Engineer: How does a small helical protein grip strands where greasy side chains lie among charges and exposed backbone? That is the problem posed by this Lactobacillus integron-associated effector binding protein domain-containing protein.

The target sequence is MEKEIAELTFIGKAYPDSLMDANASFAGSNQELENDQVFQDFLAEQGLTDQRASLIVFGPEDFMYWYGVVTDQDVDQPSGLLKFRLPSARVFEAEEQTNAAYFDLPLNFELPKFLDEAGDLGAKFQAGLADSPNPYILRQLDLGSKKLTKSLYL

The starting 65-residue minibinder is SEEEREALYKEVMQQVIDALDEYAYYGMEEEDLMEKVEALASELPDEEQRELVRKFVRFVLRHLQ

Predicted complex (target, then binder):
């Protein structure tokens, strides 16, 4: 489903694709953040303890993976975390029910699956990556409701 | 060994990630960040791995600006 979304703030850590494990996952990186006291304190201070997100940022030949949280409020990151401002944009959005283990799933399976779900928009996204102003896939989970929202930036 | 080289790469890259977090928080000059990144990359014997470090840092900086 295509929709317009507002600017968002992502707070977390960025990892290069070369740090994926043998299963093409960032399970270790995700666990590092979950064990990070700065991250946990930030979540509690902001009232975001039920929110988790990952962001895939594509370059021409590589990508980087972010794990953390996303919010519609323009908050500052604490020491030890990064801040990424996602632009307002049109997105292709898909929703499903899942839990936090979703973020540990292999990206070489999950990303093509989502792009296929997006049909022609997914094909256009892949074809345009070299020059895309918005080369992002955002995945946001509410741990309480188990609502996962996947956004392909257009 | 290959295993030792991969372990060193992961350790160095983790320190680079930590340096990026400090740069973003303290508002360091980009030149000072790159000086630290070069020092960390120099611990890697493989030039291909050193370039992966530099490429990642440039990738992050491009999107933070």
């Amino acid at each position: 489903m295509e929709k317009e979304i507002a600017e968002l703030t992502f707070i977390g850590k960025a990892y290069p694709d070369s740090l994926m494990d043998a299963n093409a996952s960032f399970a270790g990186s995700n666990q590092e953040l979950e064990n990070d006291q700065v991250f946990q304190d930030f979540l509690a201070e902001q009232g975001l303890t039920d929110q988790r997100a990952s962001l895939i940022v594509f370059g021409p030949e590589d990508f980087m993976y972010w794990y953390g949280v996303v919010t519609d409020q323009d908050v500052d990151q604490p020491s030890g975390l990064l801040k990424f401002r996602l632009p307002s944009a049109r997105v292709f959005e898909a929703e499903e029910q899942t839990n936090a283990a979703y973020f540990d799933l292999p990206l070489n399976f999950e990303l093509p699956k989502f792009l296929d779900e997006a049909g022609d928009l997914g094909a256009k996204f892949q074809a345009g990556l070299a020059d895309s102003p918005n080369p992002y896939i955002l995945r946001q989970l509410d741990l309480g409701s188990k609502k996962l929202t996947k956004s392909l930036y257009l | 060994s290959e295993e030792e080289r991969e372990a060193l790469y992961k350790e160095v890259m983790q320190q680079v990630i930590d340096a990026l977090d400090e740069y973003a928080y303290y508002g360091m000059e980009e030149e000072d960040l790159m000086e630290k990144v070069e020092a960390l990359a120099s611990e890697l014997p493989d030039e291909e791995q050193r370039e992966l470090v530099r490429k990642f840092v440039r990738f992050v900086l491009r999107h933070l600006q």

Analyst: All structures and binding outcomes here are computed, not measured. The binder's first helix runs past target Lys13, Tyr15 and the loop around Gly80, while its third helix covers target Val57 and Met64.

Engineer: Is glutamine in place of both Asp21 and Tyr25, in the binder's first helix, likely to harm binding?

Analyst: Yes, likely harmful. Position 21 loses its salt bridge to target Lys13, as does binder Asp18. Gln25 still touches target Ser79 but leaves Pro78, a ring that probably suits an aromatic partner better.

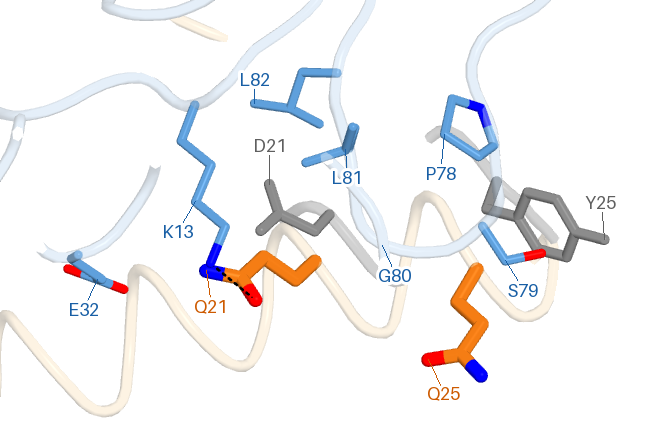
Glutamine in place of Asp21 and Tyr25, with old side chains gray, new ones orange, and target residues including Lys13, Pro78 and Gly80 blue. Throughout, dashed lines are the polar contacts of just the one model drawn; the discussion ignores those that don't recur across predictions.

Engineer: Would arginine in place of binder Tyr9, with tyrosine in place of Phe56, hurt the interaction?

Analyst: Yes, it likely hurts badly, and no reliable binding arrangement emerges. Tyr9 normally hydrogen-bonds to target Ser18, while Phe56, in the third helix, rests against target Ala14, Tyr15, Pro16 and Met64. That largely nonpolar patch may accommodate a hydroxyl poorly.

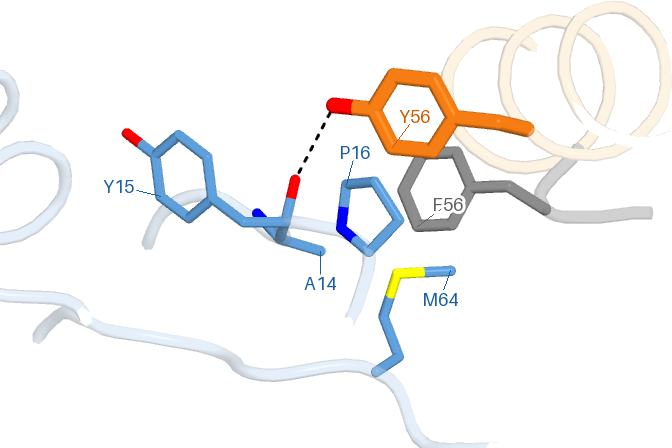
Tyrosine in place of Phe56, beside target Ala14, Tyr15, Pro16 and Met64.

Engineer: Do tryptophan in place of binder Leu20 and tyrosine in place of Leu64 improve or worsen binding?

Analyst: They worsen predicted binding greatly, leaving the binder's placement uncertain. Leu20 only grazes target Leu82, and Leu64 target Trp66 and Lys83, so lost contacts explain little. The larger rings may disturb the binder's own packing.

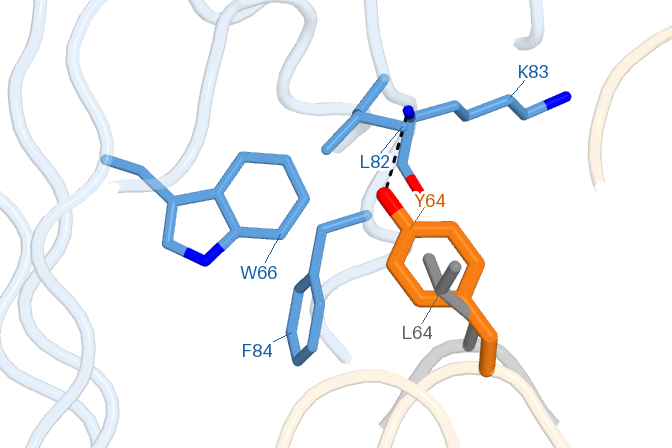
Tyrosine in place of Leu64, near target Trp66, Leu82, Lys83 and Phe84.

Engineer: Should I expect a boost from valine in place of binder Asp21 and phenylalanine in place of His63?

Analyst: Yes, a boost is likely. Val21 lies against target Gly80, Leu81 and Leu82. In the third helix, Phe63 keeps histidine's contacts with target Val57, Met64 and Phe84 and adds Tyr136. Together, these nonpolar contacts seem to outweigh the lost salt bridges to target Lys13. Both substitutions carry forward.

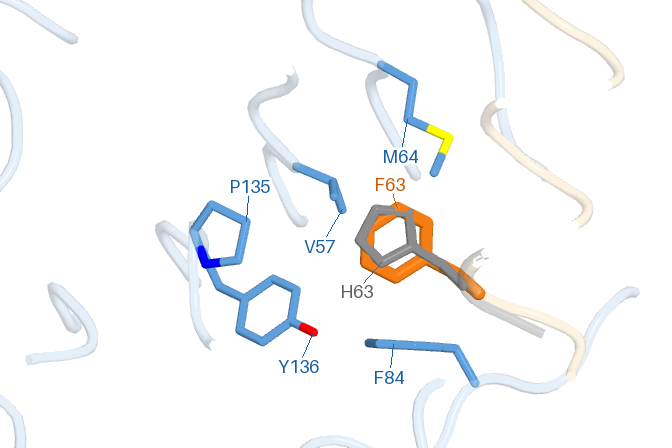
Phenylalanine in place of His63, among target Val57, Met64, Phe84 and Tyr136.

Engineer: Does the variant with leucine in place of binder Tyr25 and isoleucine in place of Phe56 hold on more tightly?

Analyst: Seemingly not; its predicted grip loosens sharply, with no dependable fit. The aromatic rings facing target Pro78 and Pro16 both go, and branched side chains may be poor replacements for flat faces against proline.

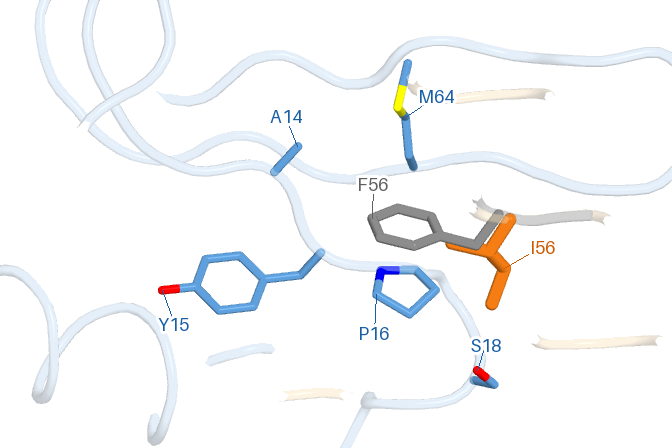
Isoleucine in place of Phe56, overlaid on the earlier design's pose near target Tyr15, Pro16 and Met64.

Engineer: With leucine in place of binder Val21 and isoleucine in place of Phe59, is binding tightened or loosened?

Analyst: Loosened greatly, by the look of the prediction, which cannot settle the binder's position. Phe59, in the third helix, spans target Val57 to Gly59 and Asp62 to Met64. Isoleucine may cover that turn poorly, though Leu21 could also contribute.

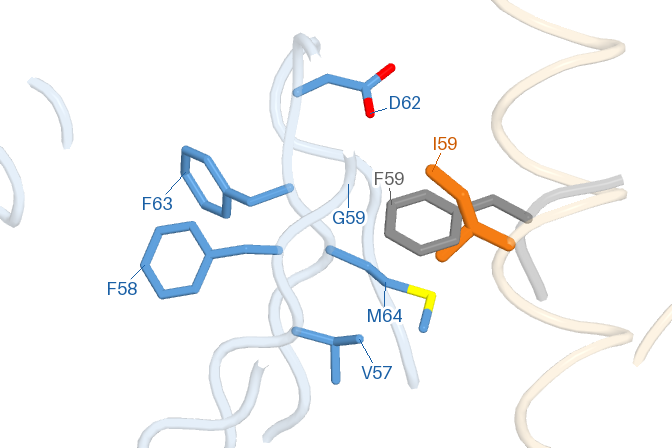
Isoleucine in place of Phe59, near target Val57, Gly59, Asp62 and Met64.

Engineer: Are valine in place of binder Gln14 and lysine in place of Val21 likely to be harmful?

Analyst: Yes, likely very harmful, and the modelled complex is unreliable. Gln14 only brushes target Lys13 and Glu32. Lysine brings a long, charged chain where valine meets target Leu81 and Leu82, and target Lys13 might repel it.

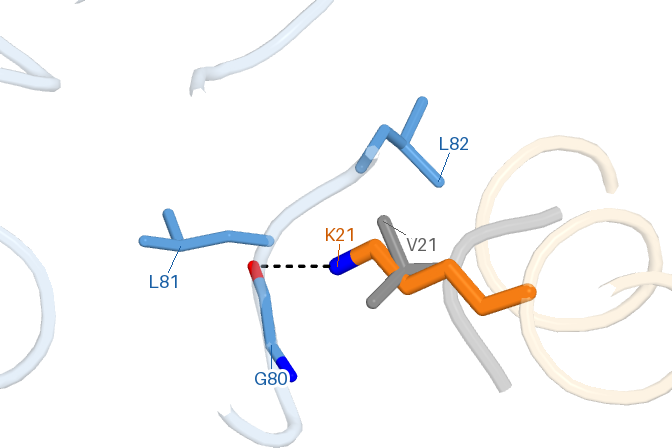
Lysine in place of Val21, beside target Gly80, Leu81 and Leu82.

Engineer: Would arginine in place of binder Ile17 and methionine in place of Phe56 hurt the interaction?

Analyst: Yes, they likely hurt severely, with no trustworthy placement. Ile17, in the first helix, offers target Tyr15 a compact nonpolar surface. Arginine adds charge there, while methionine replaces a rigid ring with a flexible chain. Either could spoil the fit.

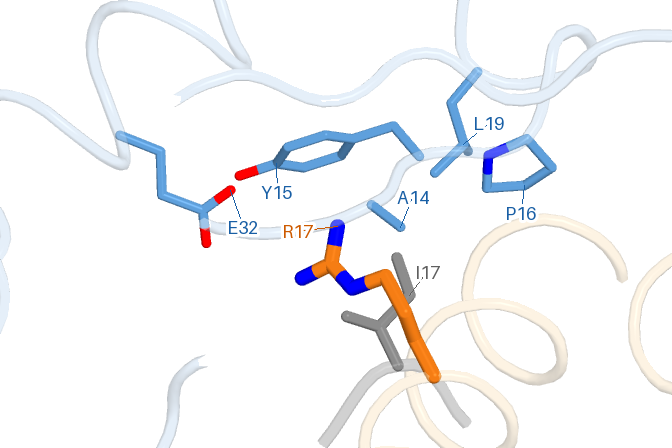
Arginine in place of Ile17, near target Tyr15, Pro16 and Glu32.

Engineer: Do tryptophan in place of binder Tyr9 and glutamine in place of Tyr25 improve or worsen binding?

Analyst: They worsen it markedly in the prediction. Trp9 touches target Leu19 but gives up the hydrogen bond to Ser18, and Gln25 again loses target Pro78. This may weaken both ends of the first helix's contact strip.

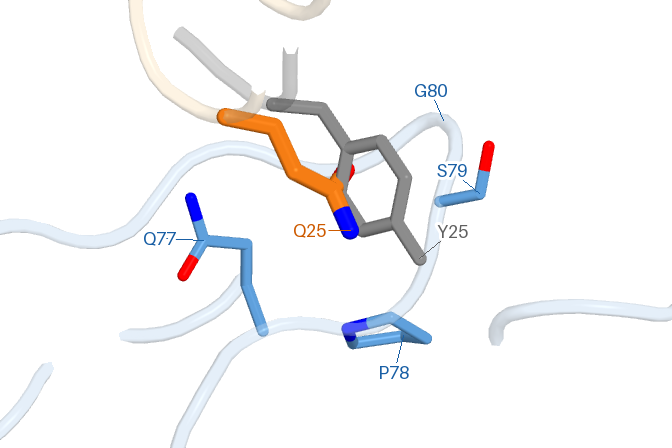
Glutamine in place of Tyr25, beside target Gln77, Pro78, Ser79 and Gly80.

Engineer: Should I expect isoleucine in place of binder Leu20 and tryptophan in place of Phe59 to boost binding?

Analyst: No, expect a decline. Ile20 meets target Leu82, and Trp59 keeps phenylalanine's partners. However, binder Val21 leaves target Leu81, and binder Lys55 loses its salt bridge to target Glu61, suggesting that the new shapes shift their neighbours.

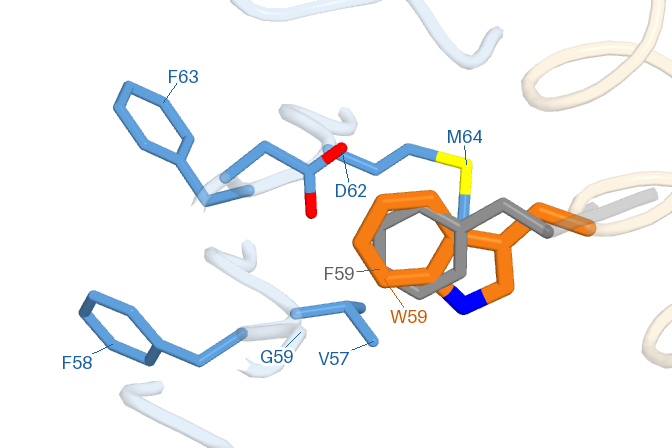
Tryptophan in place of Phe59, against target Val57, Phe58, Asp62 and Met64.

Engineer: Does the variant with glutamate in place of binder Gln15 and glycine in place of Val21 hold on more tightly?

Analyst: Seemingly yes, as modelled. Gly21 forms a backbone-to-backbone hydrogen bond with target Gly80. Binder Ile17 now reaches target Lys13, binder Asp18 regains its salt bridge there, and binder Gln14 meets target Glu32. Removing the side chain may let the helix settle closer. Position 15 has no lasting target contact either way, but could act indirectly. Both substitutions are kept.

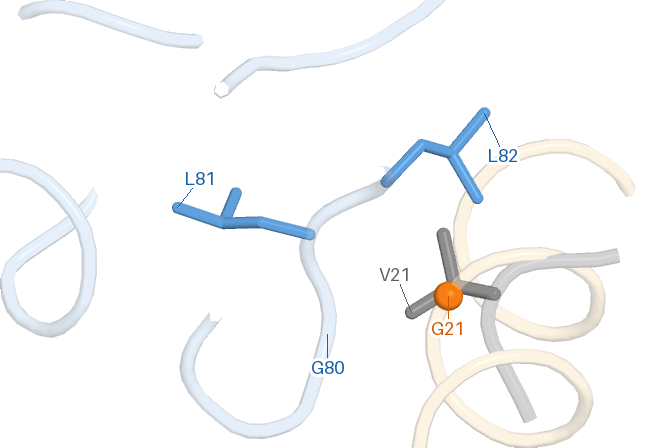
Glycine in place of Val21, beside target Gly80, Leu81 and Leu82.

Engineer: With tyrosine in place of binder Phe56 and glutamine in place of Leu64, is binding tightened or loosened?

Analyst: Loosened considerably, according to the prediction. Tyr56 and Gln64 hydrogen-bond to the backbones of target Ala14 and Lys83, respectively. But position 56 loses target Tyr15 and Met64, position 64 loses target Leu82, and binder Phe63 leaves target Met64 and Tyr136. The polar gains apparently cannot repay the lost packing.

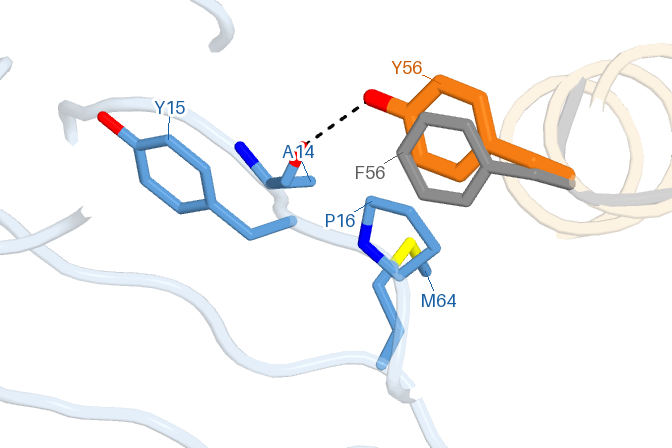
Tyrosine in place of Phe56, with target Ala14, Tyr15, Pro16 and Met64.

Engineer: Is arginine in place of binder Ile17 likely to be harmful alongside tyrosine in place of Phe56?

Analyst: Yes, likely very harmful, with no convincing complex. Both original residues touch target Tyr15, and Ile17 also meets target Lys13. Added polarity probably suits this shared patch poorly.

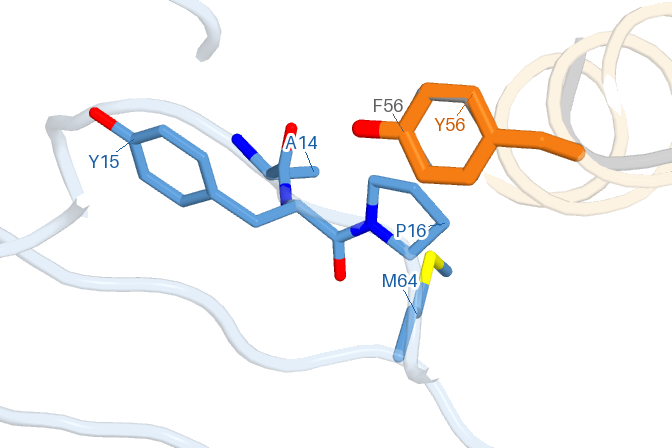
Tyrosine in place of Phe56, superimposed on the earlier design's pose beside target Ala14, Tyr15, Pro16 and Met64.

Engineer: Would lysine in place of binder Gly27 and glutamate in place of Arg62 hurt the interaction?

Analyst: No, they are predicted to help, though the contacts don't explain why. Neither Lys27, in a loop, nor Glu62, in the third helix, steadily touches the target. Arg62's faint contact with target Pro60 disappears, as does binder Gly21's backbone hydrogen bond. This becomes the best design so far.

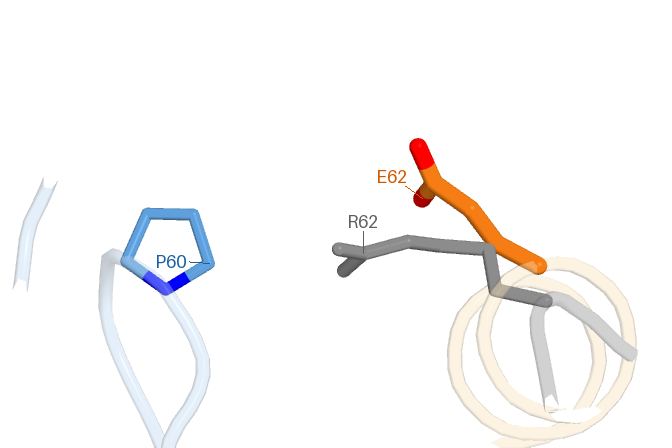
Glutamate in place of Arg62, near target Pro60.

Engineer: Do threonine in place of binder Met13 and tyrosine in place of Phe59 improve or worsen binding?

Analyst: They worsen predicted binding. Thr13, in the first helix, still meets target Pro16 and Leu19. Tyr59 trades packing against target Val57 and Gly59 for hydrogen bonds to their backbone, which may not offset the cost of stripping water from its hydroxyl.

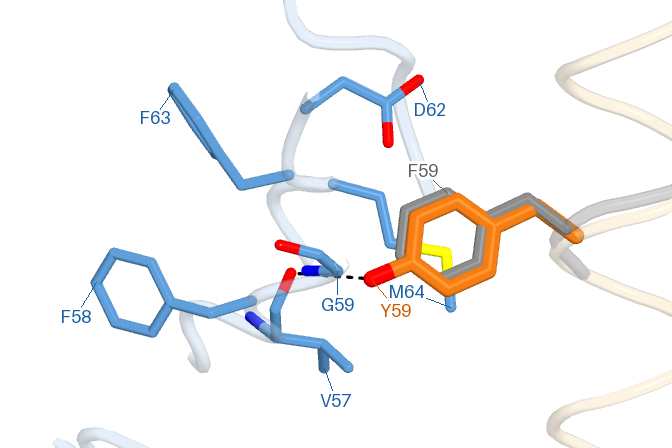
Tyrosine in place of Phe59, beside target Val57, Gly59, Asp62 and Met64.

Engineer: Should I expect a boost from phenylalanine in place of binder Leu20 and tryptophan in place of Tyr25?

Analyst: No, expect a steep decline. Phe20 makes fuller contact with target Leu82, and Trp25 retains target Pro78 and Ser79, so the contacts leave this unexplained.

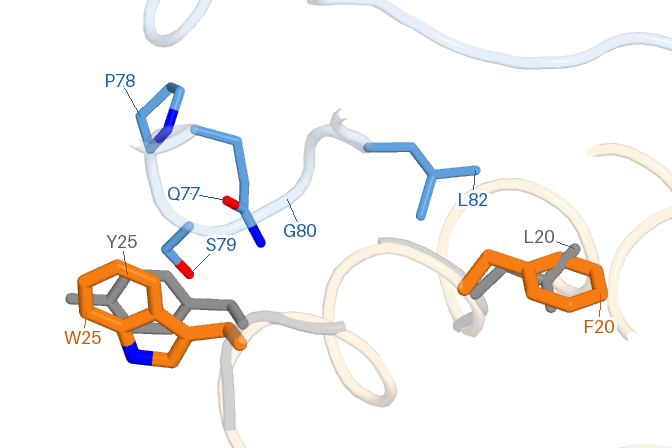
Phenylalanine in place of Leu20 and tryptophan in place of Tyr25, near target Pro78, Ser79 and Leu82.

Engineer: Does the variant with valine in place of binder Phe56 and isoleucine in place of binder Phe63 hold on more tightly?

Analyst: Seemingly not; its modelled grip is far looser. Val56 loses target Ala14 and Tyr15, and Ile63 loses target Met64 and Tyr136. The first helix also sheds packing against target Lys13 and Glu32. These shorter side chains probably lack the rings' reach.

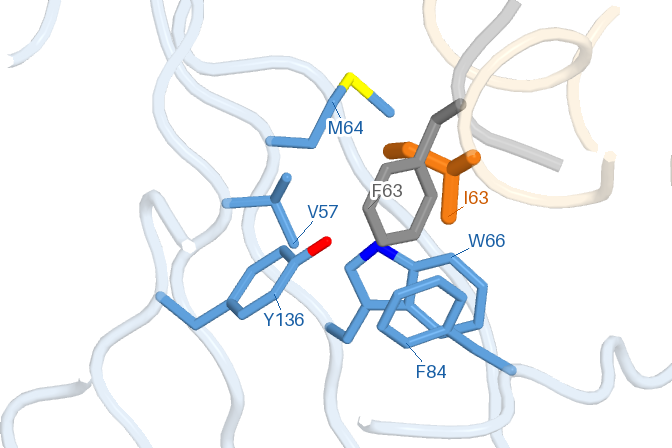
Isoleucine in place of binder Phe63, among target Val57, Met64, Trp66, Phe84 and Tyr136.

Engineer: With alanine in place of binder Gly21 and leucine in place of binder Phe63, is binding tightened or loosened?

Analyst: Seemingly neither; predicted binding is about the same. Ala21 rests against target Gly80 and Leu81, while Leu63 keeps phenylalanine's partners except target Tyr136. Packing against target Lys13 and Glu32 slips, but binder Asp18 escapes the like charge of that glutamate. Gains and losses may cancel, and neither substitution is kept.

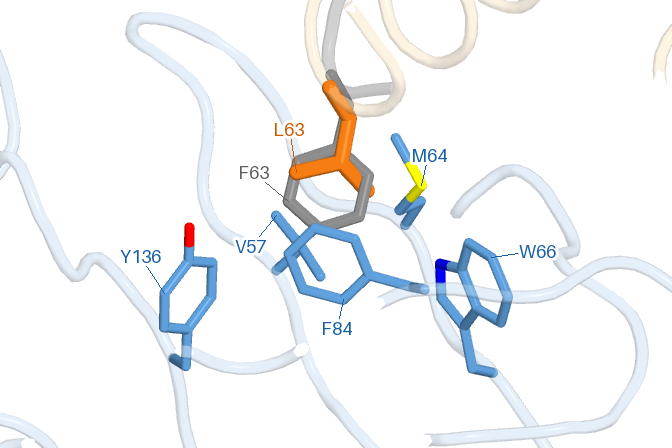
Leucine in place of binder Phe63, among target Val57, Met64, Trp66, Phe84 and Tyr136.

Engineer: Which design comes out best overall?

Analyst: The one carrying Glu15, Gly21, Lys27, Glu62 and Phe63. Its predicted binding is far better than the starting design's, with a confidently modelled interface.

Its sequence is SEEEREALYKEVMQEVIDALGEYAYYKMEEEDLMEKVEALASELPDEEQRELVRKFVRFVLEFLQ

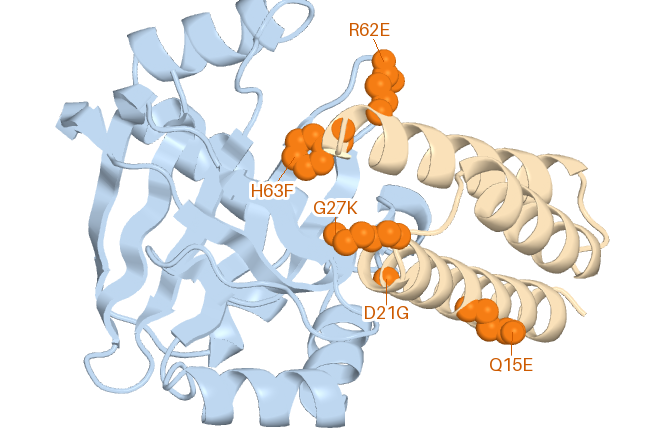
The final complex, with the target pale blue, the binder pale orange, and side chains that differ from the start as orange spheres.

Engineer: What does this target want from a binder?

Analyst: The predictions favor a nonpolar face on the third helix: phenylalanine at 56 against target Tyr15 and Pro16, phenylalanine at 59 across target Val57 and Met64, and phenylalanine, or perhaps leucine, at 63 beside target Trp66 and Phe84.

On the first helix, they favor Tyr9 by target Ser18, Ile17 on target Tyr15, Tyr25 on target Pro78, and a small, uncharged residue at 21. Binder Asp18 and Lys55 supply salt bridges to target Lys13 and Glu61.

They argue against extra bulk at binder position 20, long side chains at 21, charge at 17, and replacing the phenylalanines at 56 or 59, even to gain hydrogen bonds. Because the substitutions come in pairs, each single-position preference remains an inference.